Single substitutions in a minibinder modelled against HisH

The binder covers a mixed surface on bacterial HisH, a subunit of imidazole glycerol phosphate synthase. One part consists of strands bearing methionine, glycine and aromatic residues. The other is helical, with both polar and aliphatic side chains, and nearby loops add charged groups. The binder is a helical miniprotein of 63 residues.

Target sequence: MSAAATRVGIVDYGMGNLYSVAKAVEHLGGKPIVSGRGSELAATDRIIFPGVGAFGDCMAALEARELGDFIRTAAQTRPFLGICLGMQMLMDSSTEHGEHAGLGLLPGRVIAFPEEALRTADGRRLKIPHMGWNELHQQMQHPLFAGVPQNAWFYFVHSFYVEPSAPGILAASSDYVLPFCAAVAADNLFALQCHPEKSGIAGLRLIGNFLDWDGDRGADHAI

Starting binder sequence: MTELELIEKFVRAQVVEPQIFTKEEILQMVLDDFGVSEDSDFTKEELKVLFEELYEKYKKELQ

Predicted starting complex, target first:
Amino acid sequence: MSAAATRVGIVDYGMGNLYSVAKAVEHLGGKPIVSGRGSELAATDRIIFPGVGAFGDCMAALEARELGDFIRTAAQTRPFLGICLGMQMLMDSSTEHGEHAGLGLLPGRVIAFPEEALRTADGRRLKIPHMGWNELHQQMQHPLFAGVPQNAWFYFVHSFYVEPSAPGILAASSDYVLPFCAAVAADNLFALQCHPEKSGIAGLRLIGNFLDWDGDRGADHAI
Amino acid sequence: MTELELIEKFVRAQVVEPQIFTKEEILQMVLDDFGVSEDSDFTKEELKVLFEELYEKYKKELQ
């Protein structure tokens, strides 16, 4: 491996606390570059696109910093990891607090958990947001899953979820209210709904795999 | 899983392994994730007290 640390651009568009992601990258031997400037991010080897809060607010914040074109380019040209809202914003649209366009990089939409499905068979009502530890059911062989146990527990906190309009991008699912898409992958792009930076060893393994990933889905999964 | 059980599991996960966050950083994560909902069983002040207990519990387990 190179003596120089992998430079990881972490997109700062003013939404959320980026320190958890940056510390995870640093702990794993990467060099985090937290920036809201496309020119600084463009100089890194790979991009993490995080996000917390409401979809519309996140999209507005991204546009206010003129980062949309950079994100669209980066998501097609270098290893790219979306986290939480950073997964949702890649889709065509969201219904969170109205109708909002996303970045349109992946086919699908972001929708609320159906209210009528919140009741469990034993009469309890599931809470929104989906908050807590839940299994990540891998649906795709992918380099980022190397050494991550099937059905490993990851930390989720979200009120809306991705509904892909095509099945070929589903990388993982989970179960809350209904089976839902918990991760997507296409070419150099991987994104997940949960927070690997807050998910302990399994989450750090996934981030570590991202630091070593060349952006190829790896048909033979050769290390 | 109750809210208390979720908070405890969350705190344990950040304290025990991989031990990359400071006490103050973990507290802030707890307040950010659990201290904003009107439906929460805990106020922010109650969360701070609970966090102190859980942090010390799991810090001692590392010994």
């Amino acid at each position: 491996m190179s003596a120089a640390a992998t430079r990881v651009g972490i997109v700062d568009y003013g939404m959320g606390n980026l320190y958890s992601v940056a510390k995870a990258v640093e702990h794993l031997g990467g060099k985090p570059i937290v920036s809201g400037r496309g020119s600084e991010l463009a100089a890194t080897d790979r991009i993490i696109f995080p996000g917390v809060g409401a979809f519309g607010d996140c999209m507005a914040a991204l546009e206010a910093r003129e980062l949309g074109d950079f994100i669209r380019t980066a998501a097609q040209t270098r290893p790219f990891l979306g986290i939480c809202l950073g997964m949702q914003m890649l889709m065509d649209s969201s219904t969170e607090h109205g109708e909002h366009a996303g970045l349109g990089l992946l086919p699908g939409r972001v929708i609320a958990f159906p209210e009528e499905a919140l009741r469990t068979a034993d009469g309890r009502r599931l809470k929104i947001p989906h908050m807590g530890w839940n299994e990540l059911h891998q649906q795709m062989q992918h380099p980022l899953f190397a050494g991550v146990p099937q059905n490993a527990w990851f930390y989720f906190v979200h009120s809306f979820y991705v509904e892909p309009s095509a099945p070929g991008i589903l990388a993982a699912s989970s179960d809350y209210v209904l089976p839902f898409c918990a991760a997507v992958a296409a070419d150099n792009l991987f994104a997940l709904q949960c927070h690997p930076e807050k998910s302990g060893i399994a989450g750090l393994r996934l981030i570590g795999n991202f630091l070593d990933w060349d952006g190829d889905r790896g048909a033979d999964h050769a290390i | 899983m109750t809210e208390l059980e979720l908070i405890e599991k969350f705190v344990r996960a950040q304290v025990v392994e991989p031990q990359i966050f400071t006490k103050e950083e973990i507290l802030q994560m707890v307040l950010d994730d659990f201290g904003v909902s009107e439906d929460s069983d805990f106020t922010k002040e109650e969360l701070k007290v609970l966090f102190e207990e859980l942090y010390e519990k799991y810090k001692k387990e590392l010994q």

In the starting model, binder helix 1 lies against target M131, W133, Y155 and K198. The following loop meets the target's helices, and helix 2 reaches from target Y19 back to M131. All structures here are predicted, and every outcome comes from comparing computed interfaces rather than from measurement. Each candidate carries one substitution in the incumbent, the best design up to that point, and is compared with it.

(1) Candidate L6V is classed as affinity-enhancing in the prediction. In helix 1, binder L6 rests against target M131, whereas V6 sits against target G132 and forms a hydrogen bond from its own backbone to target W133. Other contacts appear as well: binder K9 with target W153, binder F10 with target W133, and binder F34 with target Y155. The shorter side chain probably lets the helix settle closer to the strand, where glycine offers no side chain to obstruct it. L6V is carried forward.

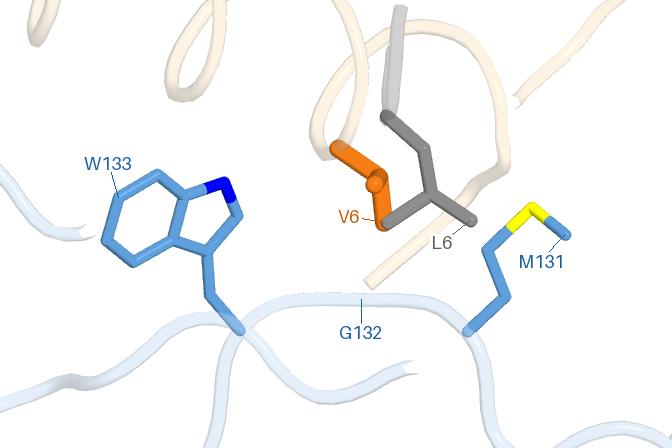
L6V beside target M131, G132 and W133, with the old side chain in gray, the new one in orange and target residues in blue. These views use one predicted model apiece and draw its polar contacts as dashes; some don't hold up in repeat predictions, and the text doesn't count them.

(2) Adding S37L to the incumbent is expected to make binding tighter. Binder S37, in the loop after helix 2, has no persistent contact with the target, but leucine reaches target M131. Pairing an aliphatic side chain with methionine plausibly buries nonpolar surface that serine leaves uncovered. Binder I20 loses its contact with target A24 in the same model. S37L joins L6V in the incumbent.

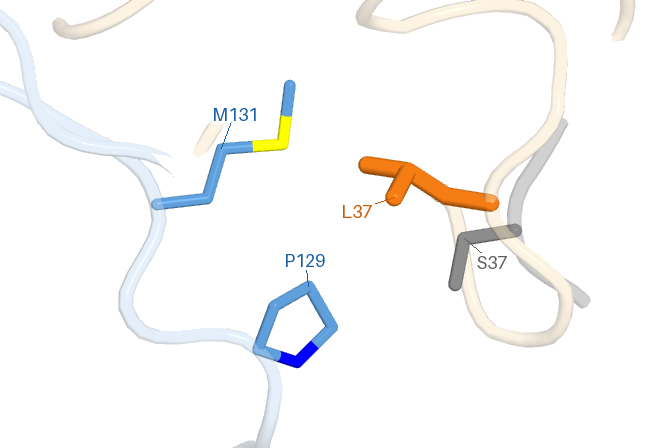
S37L shown with target P129 and M131.

(3) For the L37F candidate, the computed verdict is an equivalent binder. The ring keeps the contact with target M131 and extends to target P129 and V157, while binder D41 gains a salt bridge to target K127. Across the interface, binder I20 regains target A24 but no longer packs against target K23 and L204. Gains on one side may offset losses on the other, so a wider local footprint need not improve the whole. The incumbent keeps L37.

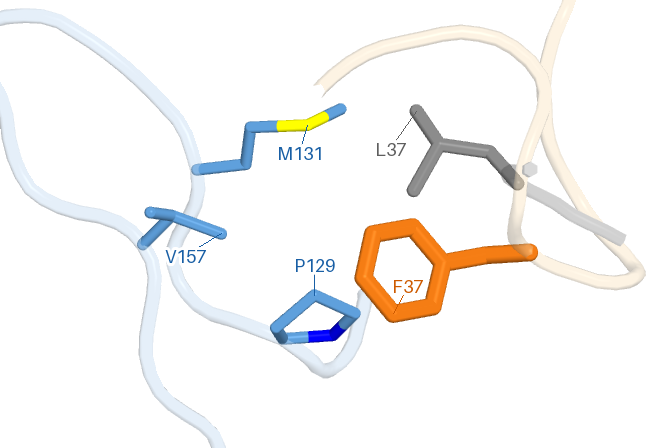
L37F shown with target P129, M131 and V157.

(4) Grafting I20D onto the incumbent greatly loosens its predicted grip on the target. Binder I20, in the loop after helix 1, lies against target K23, H27 and L204. Aspartate preserves the backbone hydrogen bond to target K23 but none of this packing, and binder F10 also parts from target W133. New hydrogen bonds, from binder E17 to target I201 and from binder P18 to target H27, do not compensate. The site appears to need a nonpolar side chain, as a short carboxylate fills it poorly and is costly to withdraw from water. I20 stays.

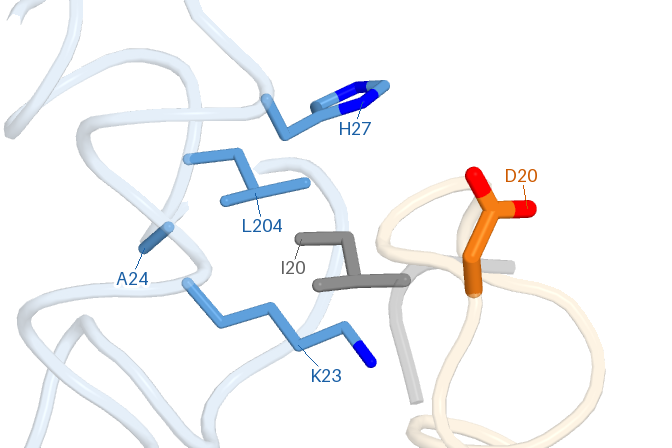
I20D shown with target K23, A24, H27 and L204.

(5) Candidate K9L is predicted to be affinity-neutral. Both lysine and leucine at this helix 1 position lie against target W133 and W153, which suggests that the tryptophans mainly use the hydrocarbon part of lysine and do not require its charge. Changes elsewhere run in both directions: binder M1 gains target W153, binder F10 loses target W133, and binder I20 shifts its packing from target K23 to A24. The substitution is not retained.

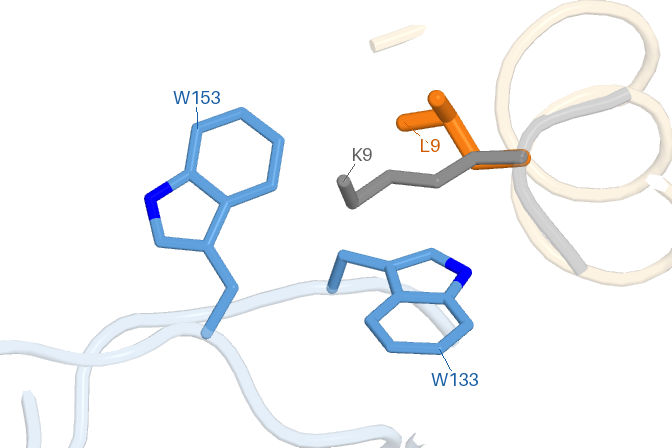
K9L shown with target W133 and W153.

(6) Introducing F10L should, by the model, leave binding about the same. Binder F10, in helix 1, touches target W133, Y155 and K198. Leucine keeps the aromatic partners and gives up the lysine, and binder F34 loses contact with target Y155. A sizeable hydrophobic side chain seems sufficient here, with or without a ring. The incumbent keeps F10.

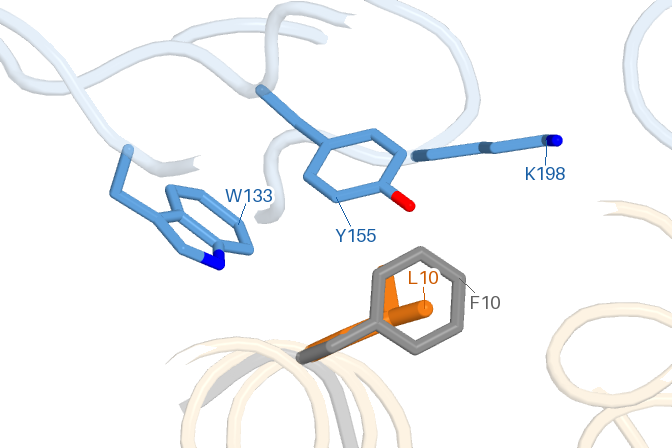
F10L shown with target W133, Y155 and K198.

(7) The K9R candidate is judged an equivalent binder in the prediction. Arginine rests on target W133 and W153 as lysine does, and binder I20 again trades packing against target K23 for A24. Although a guanidinium group can stack favorably on tryptophan, no advantage emerges. Together with K9L, this points to a tolerant position where side chains of differing chemistry can cover the rings. K9 stays.

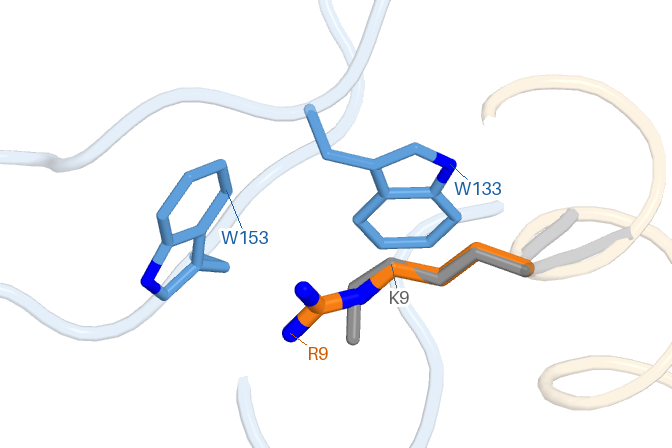
K9R shown with target W133 and W153.

(8) Placing V6Y in the incumbent sharply weakens its modelled hold on the target. Tyrosine still touches target G132, but the backbone hydrogen bond to target W133 disappears. Binder M1 and F10 also lose that tryptophan, and binder I20 stops packing against target K23. The likely cause is steric: a large ring facing the target's main chain would prop helix 1 away from the strand. V6 is kept.

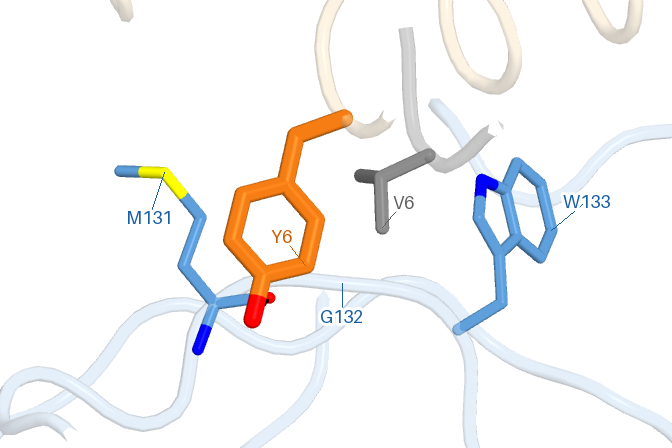
V6Y shown with target M131, G132 and W133.

(9) Candidate V6Q is computed to be affinity-reducing. Glutamine maintains contact with target G132 and forms a hydrogen bond to the backbone of target W133, but the bond made by the binder's own backbone is gone, and binder M1 loses target W133. The penalty is smaller than for tyrosine, perhaps because glutamine is slimmer and more flexible. Leucine, glutamine and tyrosine all rank below valine, consistent with a site that prefers a compact side chain. V6 again stays.

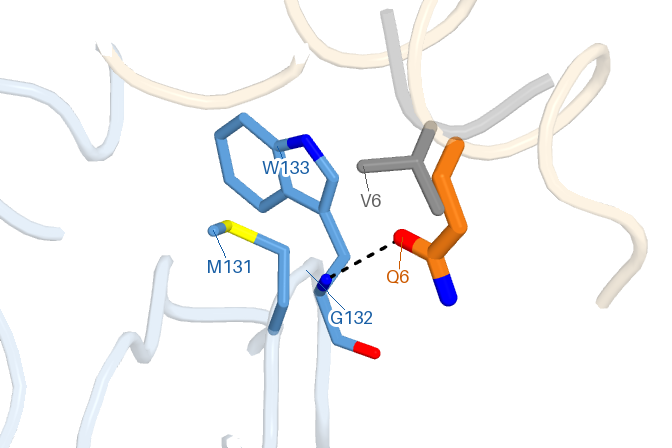
V6Q shown with target M131, G132 and W133.

(10) Adding D33Y is expected to make binding far weaker. In helix 2, binder D33 lies against target Y155, hydrogen-bonds to it and forms a salt bridge with target K198. With tyrosine, the prediction yields no reliable placement of the binder, so new contacts cannot be described. Removing the carboxylate and crowding the site with a ring are both plausible causes. The incumbent is unchanged.

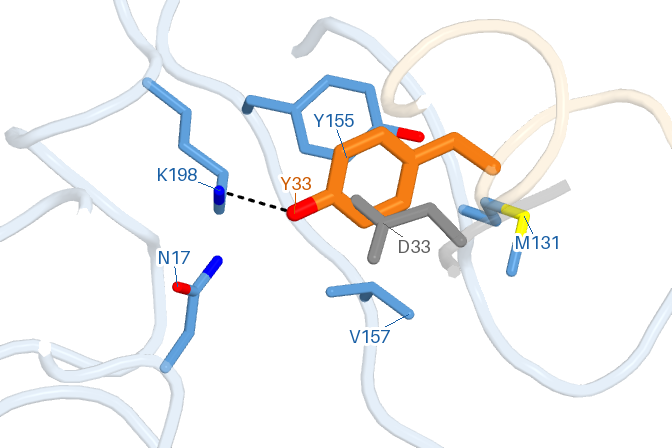
D33Y shown with target N17, M131, Y155, V157 and K198.

(11) For the F51V candidate, the predicted verdict is an improved binder. Neither residue at this helix 3 position makes a lasting contact with the target. Elsewhere, binder E17 gains contact with target G200 and a hydrogen bond to the backbone of target I201. Binder I20 gains target A24 while losing its packing against target K23 and L204, and binder D33 loses its salt bridge to target K198. Altered packing within the binder may shift the interface indirectly, but the contacts do not clearly explain the gain. F51V is carried forward with L6V and S37L.

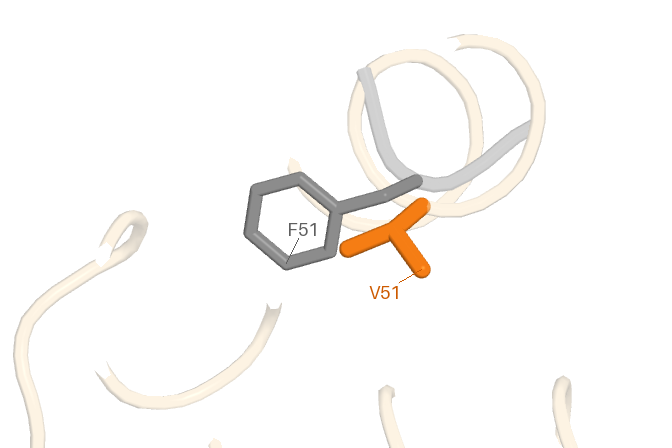
F51V in the binder, with no target residue near enough to be drawn.

(12) Grafting D33F onto the incumbent is predicted to loosen its grip severely. In this incumbent, binder D33 touches target M131 and Y155 and hydrogen-bonds to the latter, whereas the phenylalanine candidate cannot be positioned with confidence. The salt bridge to target K198 is already absent, so its loss alone is unlikely to account for both aromatic results. Excess bulk, loss of the hydrogen bond to target Y155, or both would fit them better. D33 is kept.

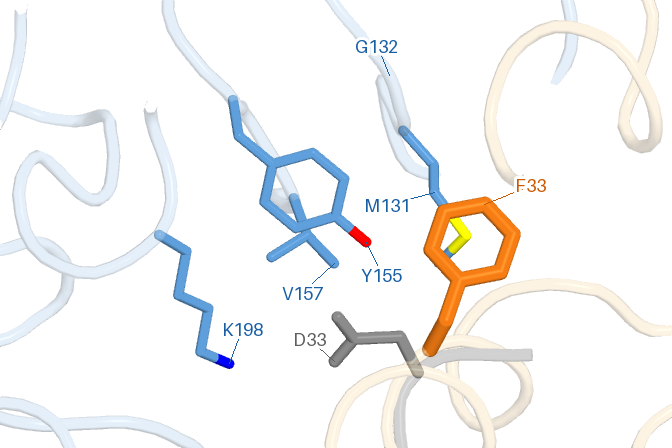
D33F laid onto the earlier design's pose, with target M131, G132, Y155, V157 and K198.

(13) The model classes candidate E17N as affinity-reducing. Binder E17, in the loop after helix 1, lies along target G200 and I201 and hydrogen-bonds to the backbone of the latter. Asparagine only grazes target I201. It is shorter by a methylene group and uncharged, so it probably lacks the reach or acceptor strength to engage that backbone. E17 stays.

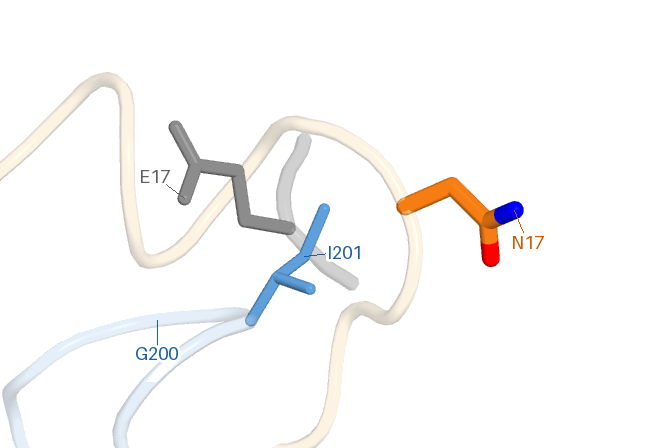
E17N shown with target G200 and I201.

(14) Introducing F21T is predicted to make binding much weaker. Binder F21, in the same loop, covers target S20 and K23, while threonine makes only marginal contact with that lysine. Binder E17 loses its hydrogen bond to target I201, binder I20 loses target A24, and binder M29 loses target K198, although the salt bridge from binder D33 to target K198 returns. A small polar side chain apparently cannot replace the broad face that the ring lays on this helix. The substitution is not retained.

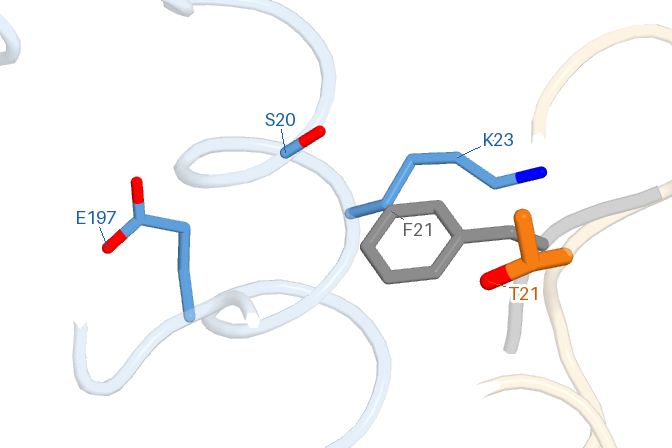
F21T shown with target S20, K23 and E197.

(15) The computed verdict on the F21M candidate is a strongly impaired binder. Methionine keeps target K23 but not S20. Binder K9 loses target W153, binder F10 loses target W133, and binder E17 loses its hydrogen bond to target I201. Renewed packing of binder I20 against target K23 and a salt bridge from binder D33 to target K198 do not make up the difference. Since both replacements fare poorly, hydrophobicity alone seems insufficient, and the flat, rigid ring may help seat the wider interface. F21 stays.

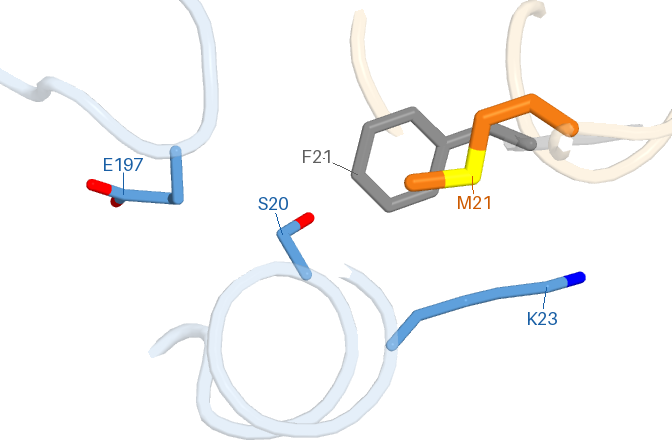
F21M shown with target S20, K23 and E197.

The best design in the series is L6V+S37L+F51V. It ranks far above the starting binder, and its interface is predicted with confidence.

Final binder sequence: MTELEVIEKFVRAQVVEPQIFTKEEILQMVLDDFGVLEDSDFTKEELKVLVEELYEKYKKELQ

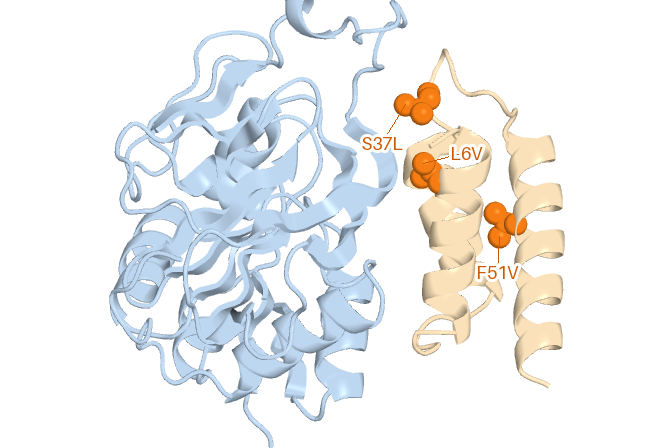
The whole final complex, with the target in pale blue, the binder in pale orange and the side chains of L6V+S37L+F51V as orange spheres.

On the target's strands, the predictions favor a compact valine at binder position 6, against target G132 and W133, and a hydrophobic leucine or phenylalanine at position 37, over target P129 and M131. They favor aspartate at binder position 33, hydrogen-bonded to target Y155. Binder positions 9 and 10 cover the target's aromatic residues and are more permissive, accepting lysine, arginine or leucine at the former and phenylalanine or leucine at the latter.

On the helical side, the predictions favor a binder loop with glutamate at position 17 to reach the backbone of target I201, isoleucine at 20 beside target A24 and H27, and phenylalanine at 21 across target S20 and K23. Away from the interface, valine is preferred to phenylalanine at binder position 51, for reasons that remain uncertain. The binder substitutions they advise against are longer or bulkier side chains at 6, aromatic rings at 33, a shorter amide at 17, a carboxylate at 20 and loss of the ring at 21.